# Fitting a nanobody to S-adenosylmethionine tRNA ribosyltransferase

An arginine stands out from a loop of S-adenosylmethionine tRNA ribosyltransferase from Micrococcales, offering a positive charge and a long side chain. Nearby helical surfaces and a tryptophan on a strand make up much of the rest of the site. The binder is a nanobody (VHH).

Target sequence: MSDDTQQTPAAPHSKVDDASIAATIIDLLSQRADTSSICPSDAARAVGGDHWRDLMDDTRRVARRLVAEGRVQITQGGEVVDPTEARGPIRIRWARED

Starting nanobody: QVQLVESGGGLVQPGGSLRLSCVASGFTSEDSSKADFGWFRQAPGKEREGLSLIFVGPDITTSYSDSVKGRFTISRDNAKNTVYLQMNSLKPEDTAVYYCVAFFLRRGRWLLYWGQGTQVTVSS

Predicted structure:
Amino acid sequence: MSDDTQQTPAAPHSKVDDASIAATIIDLLSQRADTSSICPSDAARAVGGDHWRDLMDDTRRVARRLVAEGRVQITQGGEVVDPTEARGPIRIRWARED
Amino acid sequence: QVQLVESGGGLVQPGGSLRLSCVASGFTSEDSSKADFGWFRQAPGKEREGLSLIFVGPDITTSYSDSVKGRFTISRDNAKNTVYLQMNSLKPEDTAVYYCVAFFLRRGRWLLYWGQGTQVTVSS
Repeated sequence: MSDDTQQTPAAPHSKVDDASIAATIIDLLSQRADTSSICPSDAARAVGGDHWRDLMDDTRRVARRLVAEGRVQITQGGEVVDPTEARGPIRIRWARED
Repeated sequence: QVQLVESGGGLVQPGGSLRLSCVASGFTSEDSSKADFGWFRQAPGKEREGLSLIFVGPDITTSYSDSVKGRFTISRDNAKNTVYLQMNSLKPEDTAVYYCVAFFLRRGRWLLYWGQGTQVTVSS
């Protein structure tokens, strides 16, 4: 009973990875109108199910990488923000050009 | 019309290899030069799973899910408008329909195109 307490230092790391999160963000955005956005928890839940909260930091980091690659933008209150300066809740959407 | 056609699937024994191809057609030269590609799969009764992405850019970036890292390799031949997935050390749990996807920005909108899929079956 007490030996089923946590002793799995590598298990969470080995189950979910950056490529799976990135592909999930792309897949979720593709299912919506091109002007729509998702929040990081949408992707984290799709990848991690009930354990989604453990994936939130990874999901935000992967989203920032996708911004750096020009594929998505991060917004707050509908405005594009610098992902390194963003504080508080964010949204992820396809990058737009005018 | 942009079309993606996958090929190279089939029946293979555990431990074997297959090379999937995805031939892209109907791209303008501008769209082709900025298209990213990826491979997904879907087993019966399961949700679609992203496996690998290849991004066009100054430095080509590839990524792999942990479920396939070290066994699968994505590559691209721009001269042939073809994306490949080399699959080694195949396991029964790799049995699925494999889909190629392309995505690119056109006139301020991201467009995604999916192939029809190719069946891979890993079984004795």

That arginine is the target's R71, and the tryptophan is W94. Numbering runs sequentially along each chain and follows no antibody scheme. Every complex here is a computed model, and every binding outcome is predicted from such models rather than measured. Each mutant is built on and compared with the best design so far, called the parent sequence.

## 1. R109K

Would R109K leave the nanobody binding the target any differently from the parent sequence? No, predicted binding is essentially the same.

In CDR3, R109 forms a salt bridge with the target's D34. Lysine keeps the positive charge and still touches D34 without the bridge, which suggests that this exact pairing matters little. The swap is not kept.

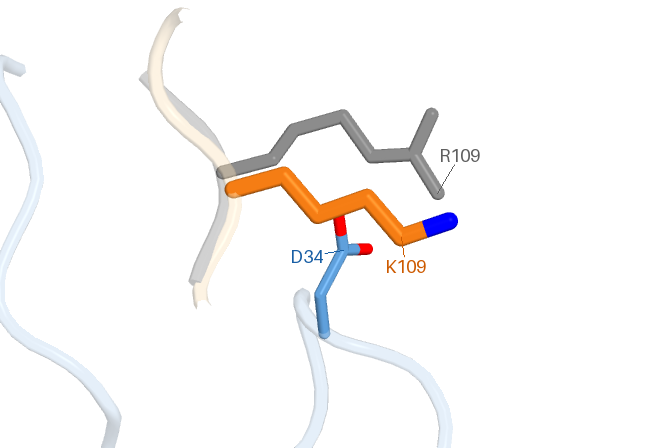
R109K beside the target's D34, with the old side chain in gray, the new one in orange and the target in blue. Here and below, any dashes link polar atoms that lie close in one sampled model; the discussion ignores those that don't recur across predictions.

## 2. F103L

In your opinion, does F103L push affinity up or down? Up, according to the prediction.

Both side chains at this CDR3 position rest against the target's I26 and W94, and in the mutant the binder's L112 also reaches I26. The smaller leucine may let the loop settle more comfortably onto this hydrophobic patch. F103L joins the parent sequence.

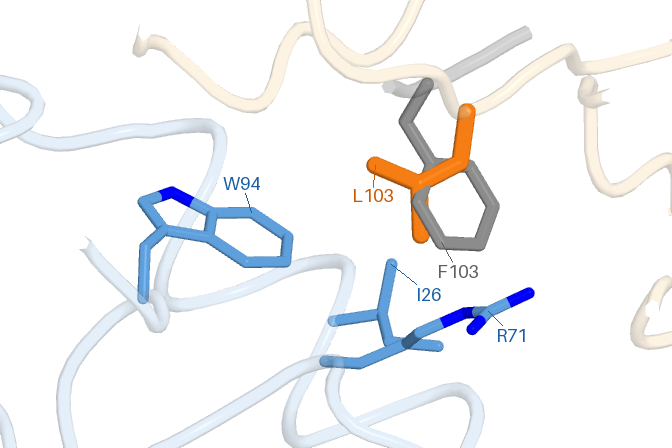
F103L with the target's I26, R71 and W94.

## 3. L53A

Could L53A cost the binder some of its grip on the target? Yes, the predicted grip loosens greatly.

L53 in CDR2 covers the target's helical A22 and A23. Those residues are small, so another alanine probably cannot span the gap, although the mutant has no reliable modelled position to confirm this. Leucine stays.

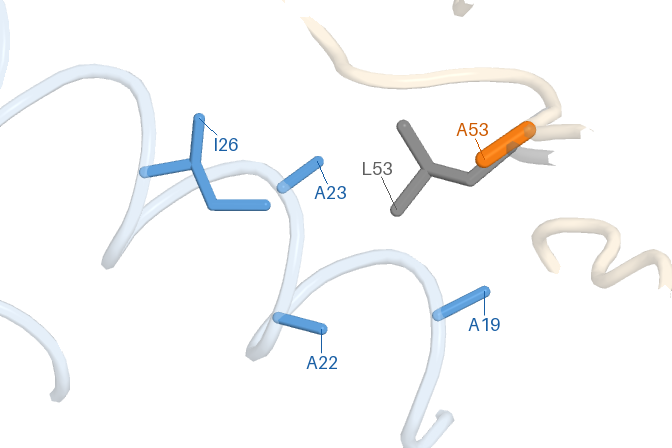
L53A laid onto the parent's pose, with the target's A19, A22, A23 and I26.

## 4. W110S

Would W110S make the nanobody bind any differently? Yes, it is predicted to bind far more weakly.

W110 in CDR3 lies against the target's R71 and W94 and hydrogen-bonds to the backbone of A95. The mutant cannot be placed with confidence, but serine seems too small to replace the broad ring or reach the same backbone. Tryptophan is retained.

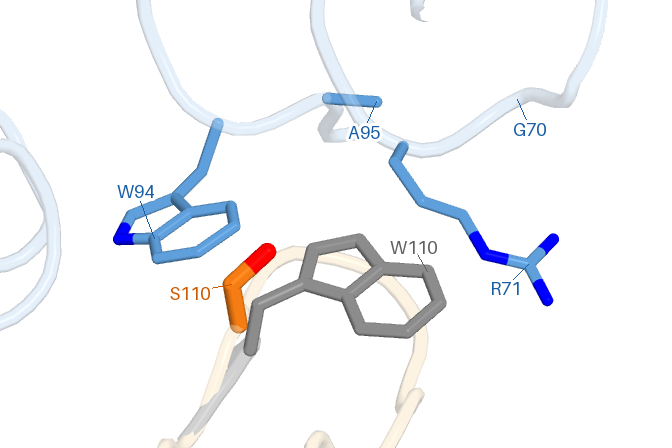
W110S laid onto the parent's pose, with the target's G70, R71, W94 and A95.

## 5. F55N and L112Q

Which way do you think F55N and L112Q together move affinity? Down, and by a large predicted margin.

F55 in CDR2 touches the target's I26, L66, E69 and R71, while L112 in CDR3 meets I26 and S30. Both swaps replace nonpolar surface with a polar amide, which plausibly suits this patch poorly. No dependable complex emerges, neither swap can be blamed alone, and both are dropped.

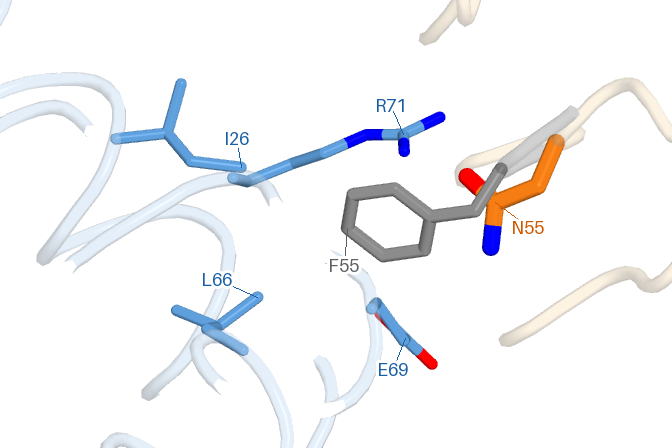
F55N laid onto the parent's pose, with the target's I26, L66, E69 and R71.

## 6. L103I and W110L

Could L103I with W110L weaken the binder's hold? Yes, the computed hold is much weaker.

In the parent's CDR3, L103 contacts the target's I26 and W94, and W110 engages R71, W94 and the A95 backbone. Isoleucine branches closer to the main chain, and leucine lacks tryptophan's ring and hydrogen-bond donor. The result echoes W110S, but the mutant's placement is uncertain and either swap could contribute. Neither is kept.

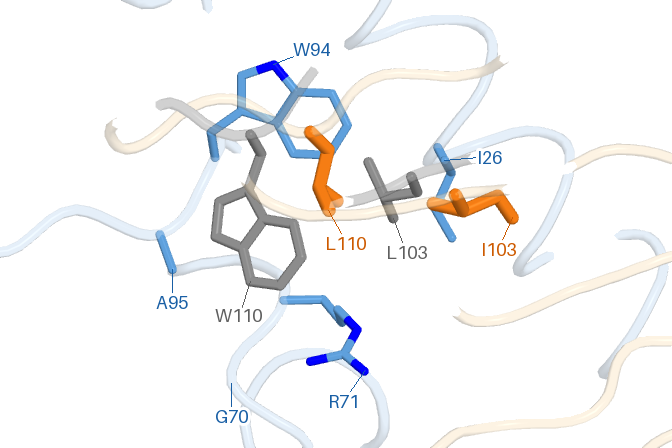
W110L and L103I with the target's I26, G70, R71, W94 and A95.

## 7. F55L and L103V

Would a mutant carrying F55L and L103V bind differently from the parent sequence? Yes, far more weakly in the prediction.

The parent's F55 and L103 both touch the target's I26, with F55 extending to L66, E69 and R71, and L103 to W94. The replacements are smaller but still nonpolar, so hydrophobicity alone appears insufficient for at least one position. The mutant finds no convincing bound arrangement and is set aside.

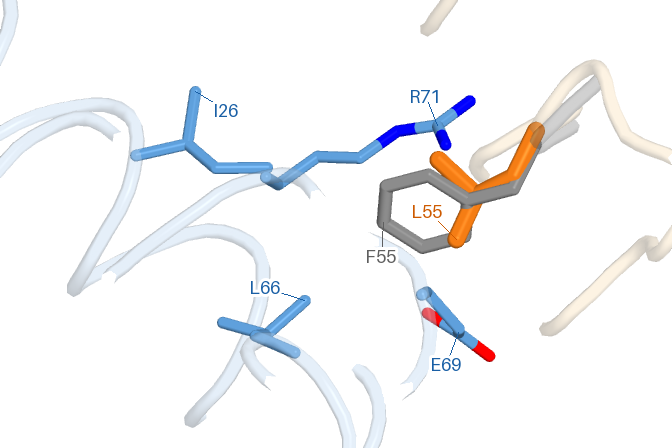
F55L with the target's I26, L66, E69 and R71.

## 8. D36T and L53I

What is your view: do D36T and L53I raise affinity or lower it? They lower the predicted affinity.

In CDR1, D36T trades a salt bridge with the target's R71 for a hydrogen bond. In CDR2, I53 keeps the target's A22 and A23 and adds A19. The binder's A35 and T62 gain backbone hydrogen bonds to the target's R71 and R65 respectively, while its F55 loses touch with I26. Added contacts need not mean a better fit, and this pair alone does not show which swap is costly. The parent sequence stands.

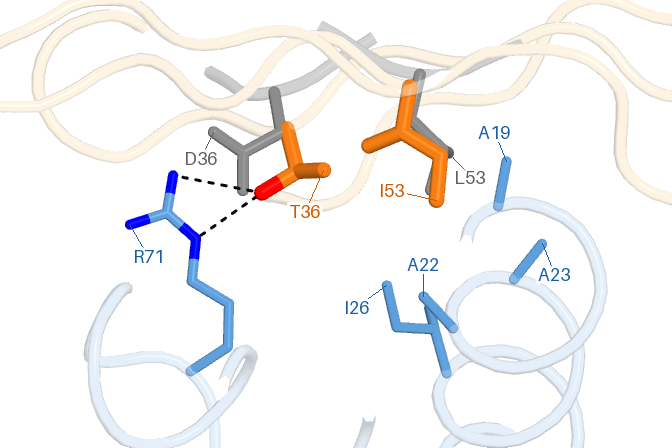
L53I and D36T with the target's A19, A22, A23, I26 and R71.

## 9. S32Y and L111I

Could S32Y and L111I cost the nanobody some grip? No, the modelled grip tightens greatly.

Neither position 32 in CDR1 nor position 111 in CDR3 touches the target consistently, before or after, and the binder's L103 loses its contact with the target's I26. The contacts do not explain the gain, though an effect on loop shape is possible. Both swaps enter the parent sequence, their separate contributions unknown.

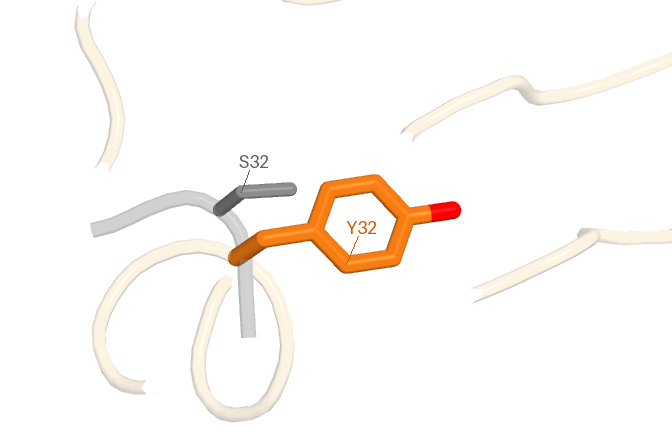
S32Y, with no target residue close enough to be drawn.

## 10. D36T

Would D36T by itself change how the nanobody binds? Yes, it is expected to bind more strongly.

The salt bridge to the target's R71 again becomes a hydrogen bond. The binder's K34 and A35 gain backbone hydrogen bonds to R71, and its T61 bonds to the target's E69. In exchange, F55 loses the target's I26, and W110 gives up a bond to the G70 backbone and packing against A95.

Threonine may let CDR1 lie closer to the arginine. This also points to L53I as the liability in mutant 8, although the parent sequence has since changed. D36T is carried forward.

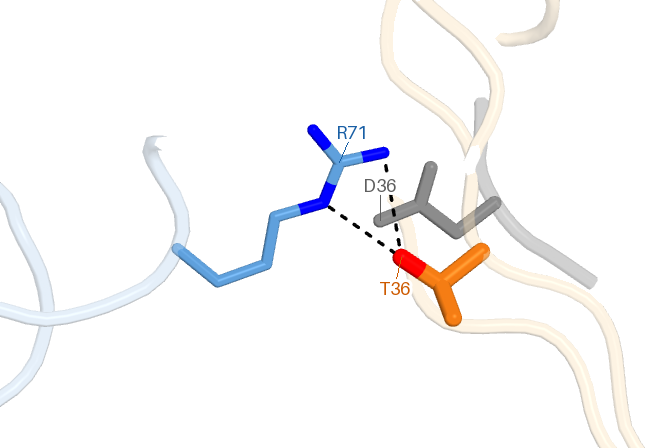
D36T beside the target's R71.

## 11. L53W and V56E

Would you expect L53W with V56E to send affinity up or down? Sharply down, as computed.

In the parent's CDR2, L53 sits against the target's A22 and A23, and V56 makes a backbone hydrogen bond to R71. Tryptophan may crowd the helix, or glutamate may put a charge where it is poorly accommodated. With two swaps and no trustworthy complex, the cause stays open. Both are discarded.

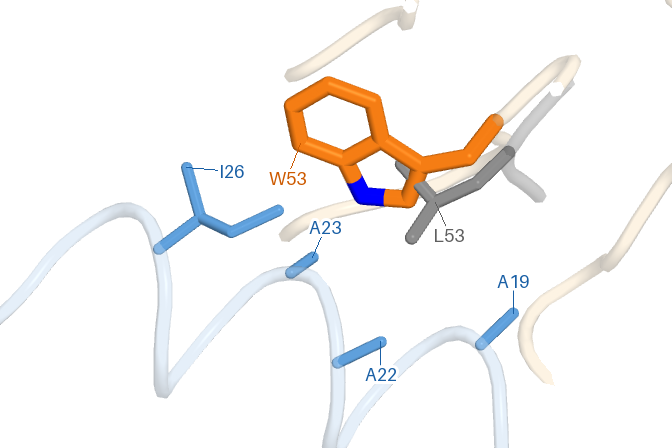
L53W with the target's A19, A22, A23 and I26.

## 12. F55W

Might F55W loosen the binder's grip? Yes, the predicted grip is far looser.

F55 rests against the target's L66, E69 and R71. Tryptophan instead touches R65 and E69 and hydrogen-bonds to the latter. Meanwhile the binder's A35 and V56 lose their backbone bonds to R71, and T61 loses its bond to E69. The larger ring seems to displace the surrounding network, and phenylalanine stays.

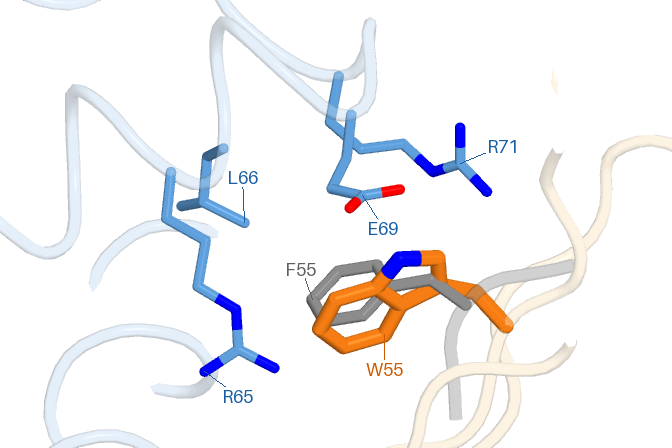
F55W with the target's R65, L66, E69 and R71.

## 13. I60G

Would I60G leave binding any different from that of the parent sequence? Yes, predicted binding is much weaker.

Neither residue at this CDR2 position makes lasting contact with the target, so the contacts offer no explanation. Glycine removes a side chain and frees the backbone, which might unsettle the loop carrying the binder's F55 and V56. Isoleucine is retained.

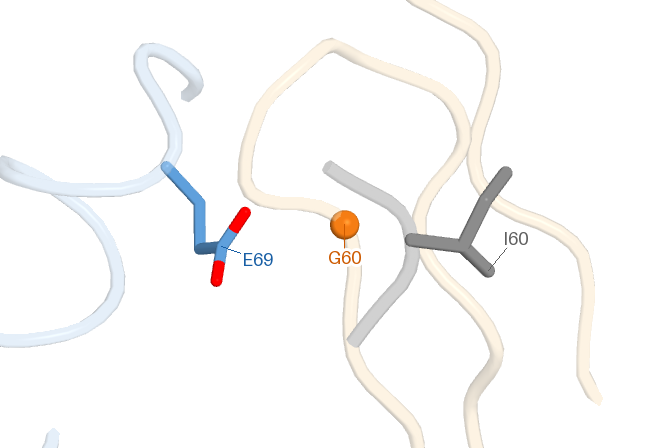
I60G with the target's E69.

## 14. K34D

Do you think K34D pushes affinity up or down? In neither direction, it seems from the prediction.

The binder's residue 34, in CDR1, makes a backbone hydrogen bond to the target's R71 as either lysine or aspartate. A contact through the main chain would explain why reversing the charge matters so little. The parent sequence keeps lysine.

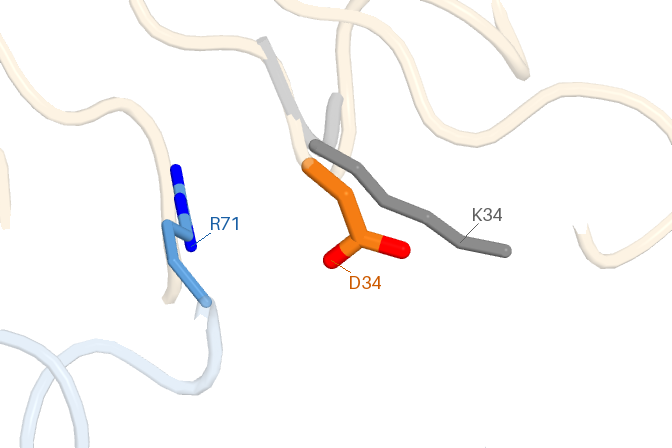
The binder's K34D swap beside the target's R71.

## 15. A35V and F104Y

Could A35V and F104Y take away some of the binder's hold? Yes, the computed hold weakens greatly.

A35 in CDR1 makes a backbone hydrogen bond to the target's R71, while F104 in CDR3 has no persistent target contact. Valine's bulk could disturb that bond, or tyrosine's hydroxyl could upset the nanobody's own packing. The mutant's position is too uncertain to tell, and neither swap is kept.

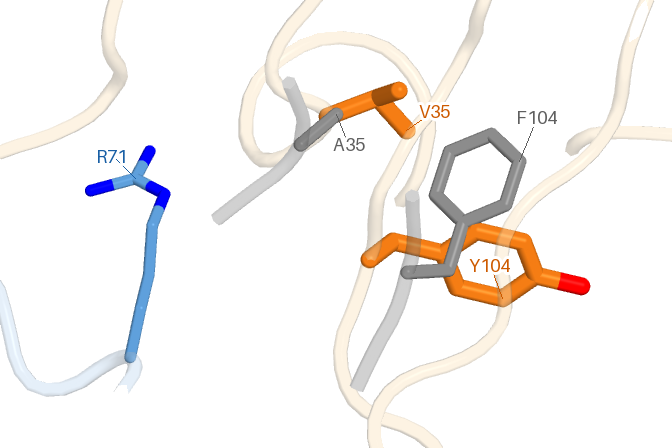
A35V and F104Y with the target's R71.

## 16. L103I and R109H

Would L103I with R109H alter how well the nanobody binds? Yes, it is predicted to bind far more weakly.

In the parent's CDR3, L103 lies against the target's I26 and W94, and R109 forms a salt bridge with the target's D34. The mutant yields no reliable arrangement. Both mutants containing L103I fare badly, casting suspicion on branching near the backbone, but that swap is never tested alone, and the shorter, mostly neutral histidine may also hurt. The parent sequence is unchanged.

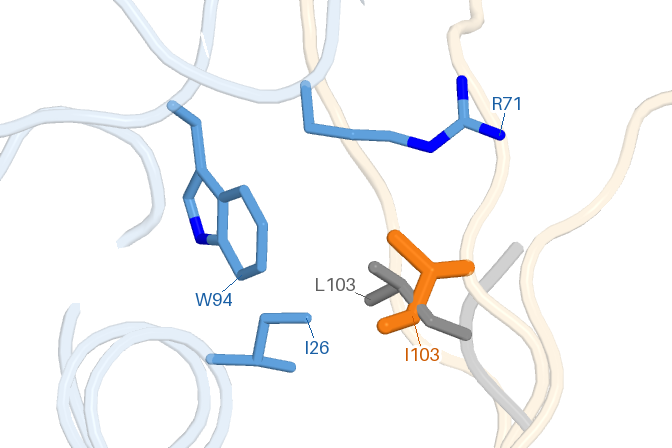
L103I with the target's I26, R71 and W94.

## What this target wants from a binder

The best design overall is mutant 10, which carries S32Y, D36T, F103L and L111I and is predicted to bind far more strongly than the starting nanobody.

Its sequence: QVQLVESGGGLVQPGGSLRLSCVASGFTSEDYSKATFGWFRQAPGKEREGLSLIFVGPDITTSYSDSVKGRFTISRDNAKNTVYLQMNSLKPEDTAVYYCVALFLRRGRWILYWGQGTQVTVSS

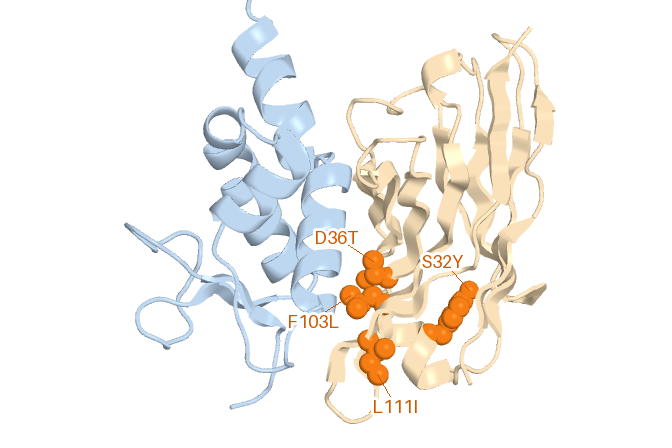
The whole final complex, with the target in pale blue, the binder in pale orange and the side chains that differ from the start as orange spheres.

The predictions favor surrounding the target's R71 with hydrogen bonds, from a threonine at binder position 36 and through backbone contacts at 34, 35 and 56, while the rings of F55 and W110 lie against it. They also favor closely fitted nonpolar side chains: leucine at 53 over the target's A22 and A23, and leucine at 103 against I26 and W94, with the binder's L112 alongside.

Around this core, the binder's T61 bonds to the target's E69, and either arginine or lysine serves at 109. Framework residues F40 and R48 meet the target's D27, though no swap tests them. Away from direct contact, the predictions favor keeping the binder's I60 and the Y32 and I111 pair.

They disfavor alanine at binder position 53, tryptophan at 55, glycine at 60 and serine at 110. On the weaker evidence of paired swaps, they also argue against isoleucine or tryptophan at 53, smaller or polar residues at 55, and isoleucine or valine at 103.